Nanobody variants against a putative quinol monooxygenase from Halobacteria

Target sequence: MATGTQHQIAMIVIHSTITFDPDRAEEARELVRELAAASQREPGAIRYRAMTDLDDEHTVRFFEQYEDEAAWRAHAESDHYRAFVDRLPDLVDEPMETINFVDVEAPHVHEFTAEEAANEA

Starting nanobody, numbered sequentially along the chain: QVQLQESGGGLVQPGGSLRLSCAASGRDFSGYFMSWFRQAPGKEREFVATAGWNPGNTFYADSVQGRFTVSRDNAKNTVYLQMNSLKPEDTAVYYCAIKPPLHIGLDPLYWGQGTQVTVSS

In silico complex, binder last:
């Protein structure tokens, strides 16, 4: 079995939360969709997911994973990032939150079906 | 090409005041945070102040709280640092920096060249 103990990966994982003003939520949602679609096409963006909070339709959570610092910088310098953040002052009054994990080792990713999970015993 | 140019540094007596300016060029930074850092001889560069999007969205290092005021003029793509009640300990090269708003815990995207502030009797 191969292990990653000698593998140095400087991944960056980010979990951001934005609660948009209710009066601006429709516009914000469209801008988030555009941001997410463009971000998913970045070569260095391993994952980019924008998700609505189940308990608050105006809260969006972003899960972002970049290969390294250079990939994150490319994202932060991109036209689609700038287009989104230029609008943020008009869309949100509440504090935003970002949780950053730097120098993260590559995750172990597994996919399985519900049937496969039921048979694990 | 993004460039940041600081100005307004100089020699001042303890208790005096200076106002630093940093003009950004190459693109509009209204949606980004504009920050000041400083580096004294033999020391690591340290955070001083950040101006967010709105006048009330400012942050200061404990050592300058109450003495320094950061502000910005988005029409001029410029951030300012008003430094009052200056002390010899404030002697440093002061740097302007641009930070992405959704990743404020990560390194700045762009740095200026610096302006010298010397507080001496």

All structures, and every gain, loss or lack of change in binding, were computed rather than measured.

The first variant was G56→R, at a CDR2 glycine with no stable target contact. Predicted binding was stronger, and this became the reference. The arginine formed a salt bridge with target D93, which also gained a hydrogen bond from binder N54. Binder R27 and Y32 lost hydrogen bonds to the target backbone, but the new charge pair probably outweighed them.

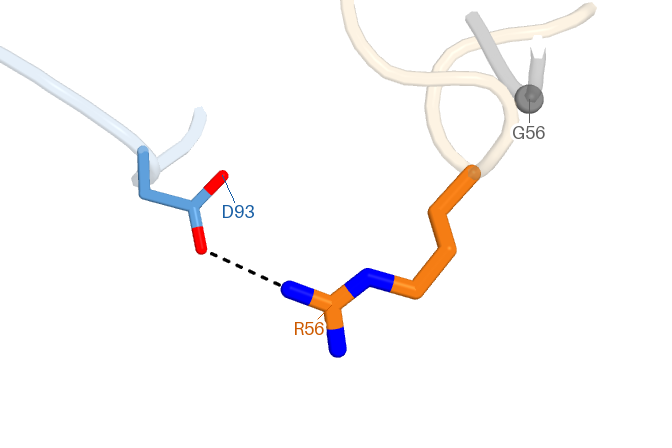
G56→R beside target D93, with the old side chain in gray, the new one in orange and target residues in blue. Throughout, dashed lines are the polar contacts of just the one model drawn; a bond that most other predictions lack is treated as absent in the text.

R56→P replaced the arginine paired with target D93. Predicted binding was reduced. Proline made no lasting contact, and binder N54 also let go of D93. The likely cost was leaving that carboxylate without a partner.

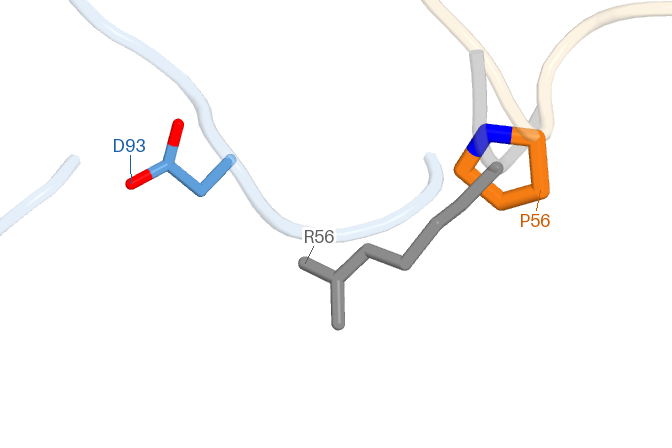
R56→P with target D93.

H103→Y changed a CDR3 histidine that lay against target I14, W72 and Y81 and hydrogen-bonded to E64 and W72. Predicted binding improved, and the edit was carried forward. Tyrosine kept the packing, extended it to target E64 and H75, and hydrogen-bonded to both. Its longer ring probably filled this pocket between strands and helix more fully, with the hydroxyl suiting the polar residues there.

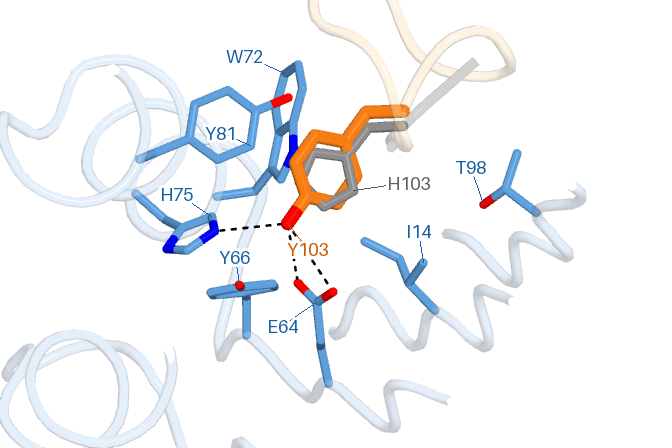
H103→Y among target I14, E64, Y66, W72, H75, Y81 and T98.

N57→L altered a CDR2 asparagine that had no regular contact with the target. Predicted binding was much weaker. Leucine made none either, so the contacts did not explain the loss. An effect on the loop's shape was one possibility.

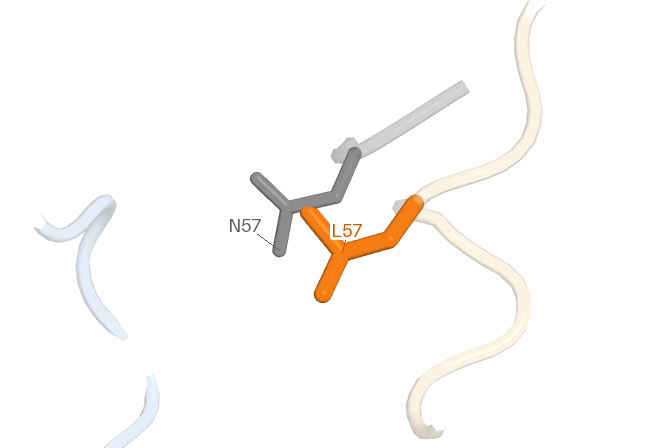
N57→L, with no target residue near enough to be drawn.

W53→L exchanged the CDR2 tryptophan that covered target L88, P89 and M96. The edit was predicted to be very harmful. Leucine reached L88 and P89 but not M96, and in CDR3, binder P101 and L102 lost backbone hydrogen bonds to target Y81 and S16. The broad indole apparently spanned this nonpolar patch as a smaller side chain could not.

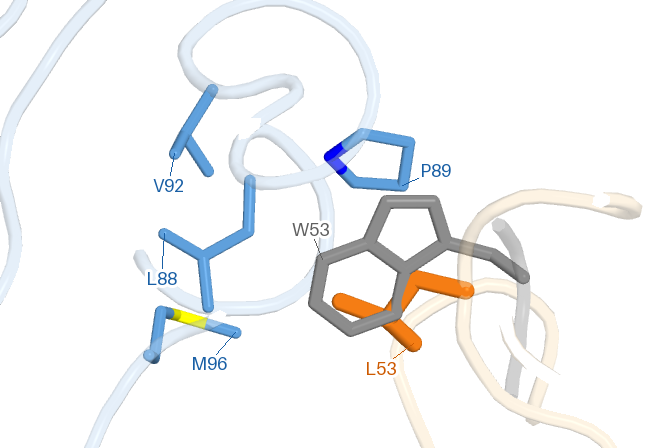
W53→L with target L88, P89, V92 and M96.

L106→I was made in CDR3, where the leucine rested against target W72 and N100. Predicted binding fell sharply. Isoleucine kept W72 but lost N100, and the bond between binder P101 and target Y81 disappeared. Since the two side chains are the same size, isoleucine's branch next to the backbone was the likely misfit.

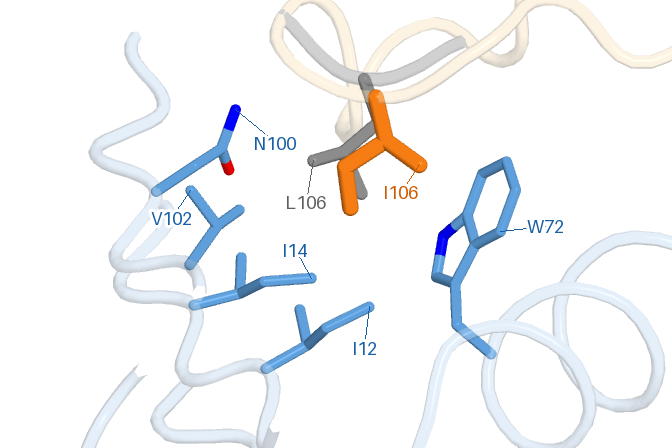
L106→I with target I12, I14, W72, N100 and V102.

L109→Y replaced a CDR3 leucine that touched target A76 and hydrogen-bonded through its backbone to R73. Predicted binding was far weaker. The variant could not be placed reliably on the target, so its contacts were unknown. The ring may have been too bulky to sit against the helix.

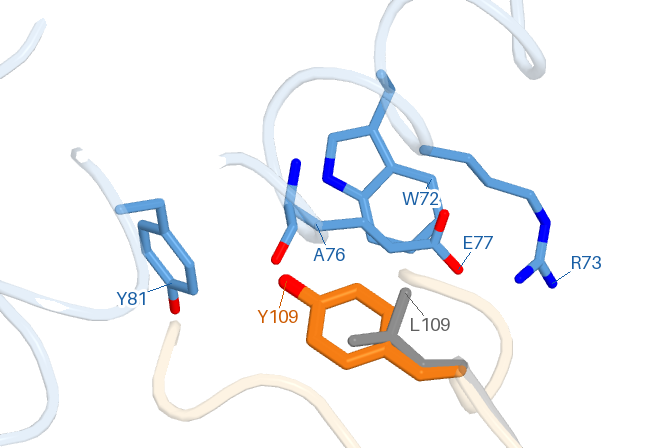
L109→Y, with the variant laid onto the earlier design's pose, beside target W72, R73, A76, E77 and Y81.

D107→F changed a CDR3 aspartate that only grazed target W72 and R73. The edit was predicted to be harmful. Phenylalanine did find new packing, against target I12, E69, W72 and V102, but binder P101 lost its hydrogen bond to target Y81. Accommodating the ring may have shifted the loop at a cost greater than the added contact was worth.

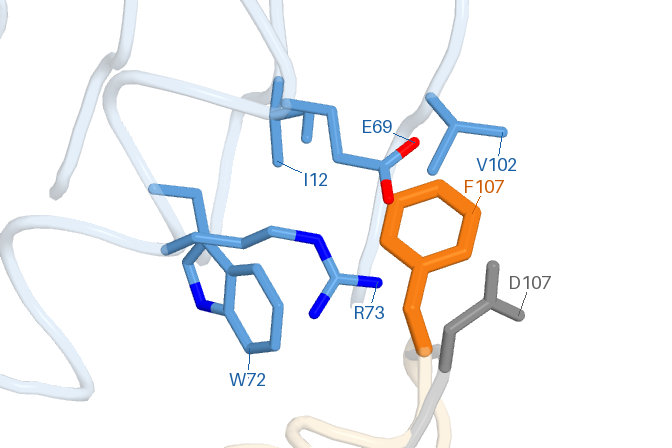
D107→F with target I12, E69, W72, R73 and V102.

R56→G restored the original glycine, now alongside Y103, in place of an arginine that hydrogen-bonded to the backbone of target D93. Predicted binding was weaker. Position 56 lost touch with the target, and binder P101 and L102 lost backbone hydrogen bonds, although Y32 regained contacts. Together with the proline variant, this suggested that the arginine's reach to D93 was what mattered.

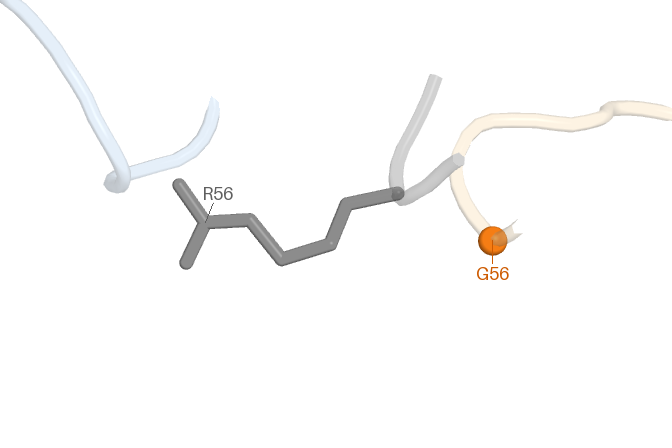
R56→G, with the old binder laid onto the new pose and no target residue near enough to be drawn.

R27→K edited a CDR1 arginine that lay against target R82 despite their like charges. Predicted binding was greatly reduced. No trustworthy pose emerged, leaving the cause uncertain. Lysine preserved the charge, so the flat guanidinium group, which can stack on another arginine, may have been the important feature.

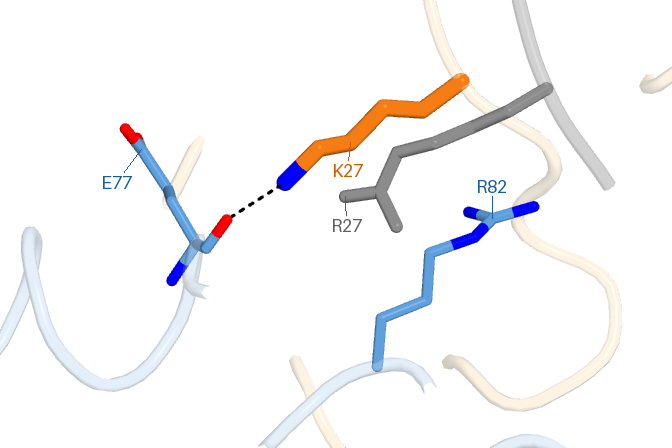
R27→K with target E77 and R82.

W53→I again replaced the tryptophan lying across target L88, P89 and M96. Predicted binding dropped steeply. Isoleucine retained only P89, and binder P101 lost its bond to target Y81. As with leucine, hydrophobicity seemed insufficient without the ring's breadth.

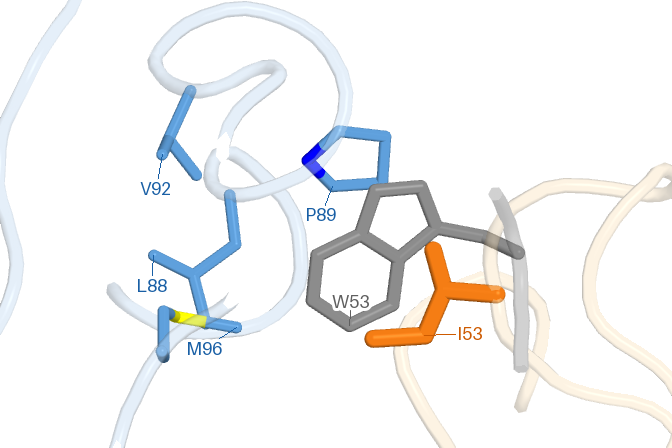
W53→I with target L88, P89, V92 and M96.

S30→R changed a CDR1 serine with no persistent target contact. The edit was predicted to be helpful, and the variant became the reference. The arginine formed a salt bridge with target D90, hydrogen-bonded to the backbone of D86 and leaned on P89. Its length and charge probably let it engage an acidic stretch of helix beyond serine's reach, and other contacts were unaffected.

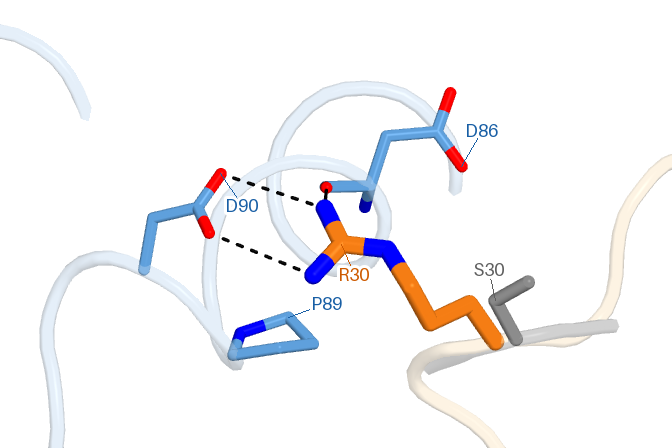
S30→R with target D86, P89 and D90.

N54→S shortened a CDR2 asparagine that by then only brushed target D93. Predicted binding was essentially unchanged, and N54 was retained. Serine had no consistent contact, which suggested that the asparagine added little next to binder R56.

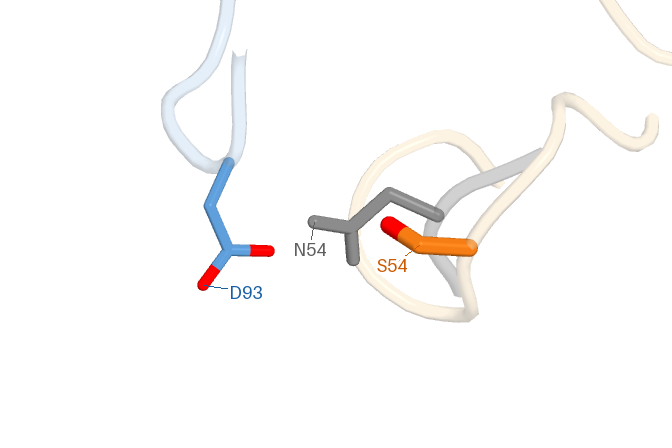
N54→S with target D93.

P100→G removed a CDR3 proline nestled against target W72 and Y81. Predicted binding was much reduced. Glycine kept only a faint contact with Y81, and neighbouring binder P101 lost its hydrogen bond to that residue. The proline probably supplied both a surface for the aromatic rings and stiffness for the loop.

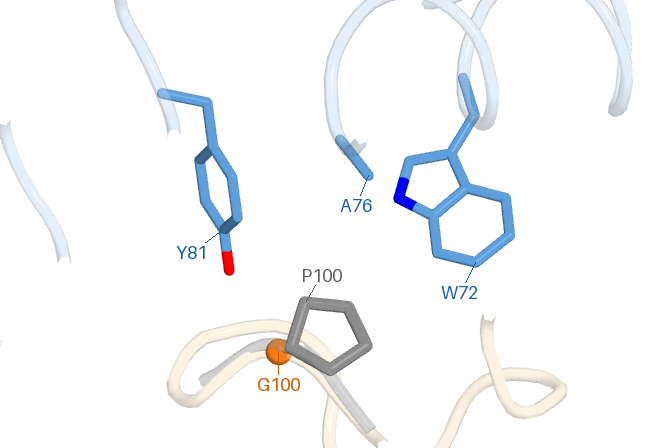
P100→G with target W72, A76 and Y81.

K99→S replaced a CDR3 lysine that did not steadily touch the target. The edit was predicted to be harmless but brought no clear gain, so the reference stood. Serine also stayed out of contact, consistent with a position outside the interface. A hydrogen bond between binder N54 and target D93 reappeared, to no evident effect.

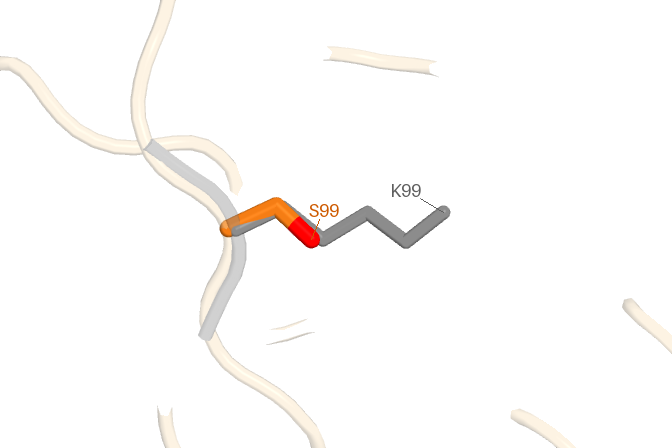
K99→S, with no target residue near enough to be drawn.

The best design overall was S30→R + G56→R + H103→Y. Its predicted binding was far stronger than that of the starting nanobody, and its interface was modelled with confidence.

Final sequence: QVQLQESGGGLVQPGGSLRLSCAASGRDFRGYFMSWFRQAPGKEREFVATAGWNPRNTFYADSVQGRFTVSRDNAKNTVYLQMNSLKPEDTAVYYCAIKPPLYIGLDPLYWGQGTQVTVSS

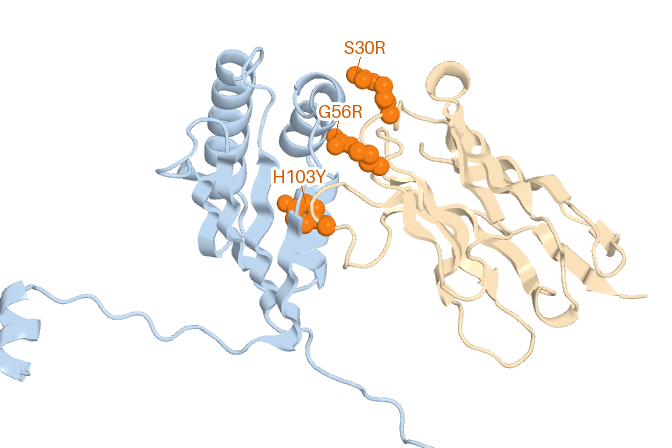
The whole final complex, with the target in pale blue, the binder in pale orange and the side chains that differ from the start as orange spheres.

The predictions favored a closely fitted CDR3 against the target's aromatic W72 and Y81. That meant a rigid proline at binder position 100, leucine at 106, and at 103 a tyrosine able both to fill the pocket and to hydrogen-bond to target E64 and H75. The backbone bond from binder P101 to target Y81 vanished in many of the variants with weaker predicted binding, so it appeared worth preserving. Outside CDR3, the target's L88, P89 and M96 were best covered by a broad tryptophan at binder position 53. Its acidic D90 and D93 favored arginines at binder positions 30 and 56, where the starting residues had made no stable contact.

The predictions argued against smaller aliphatic residues at binder position 53, proline or glycine at 56, glycine at 100, and the aromatic rings tried at 107 and 109. Even the conservative edits L106→I and R27→K were predicted to be costly, as was N57→L away from the interface, whereas serine was tolerated at 54 and 99.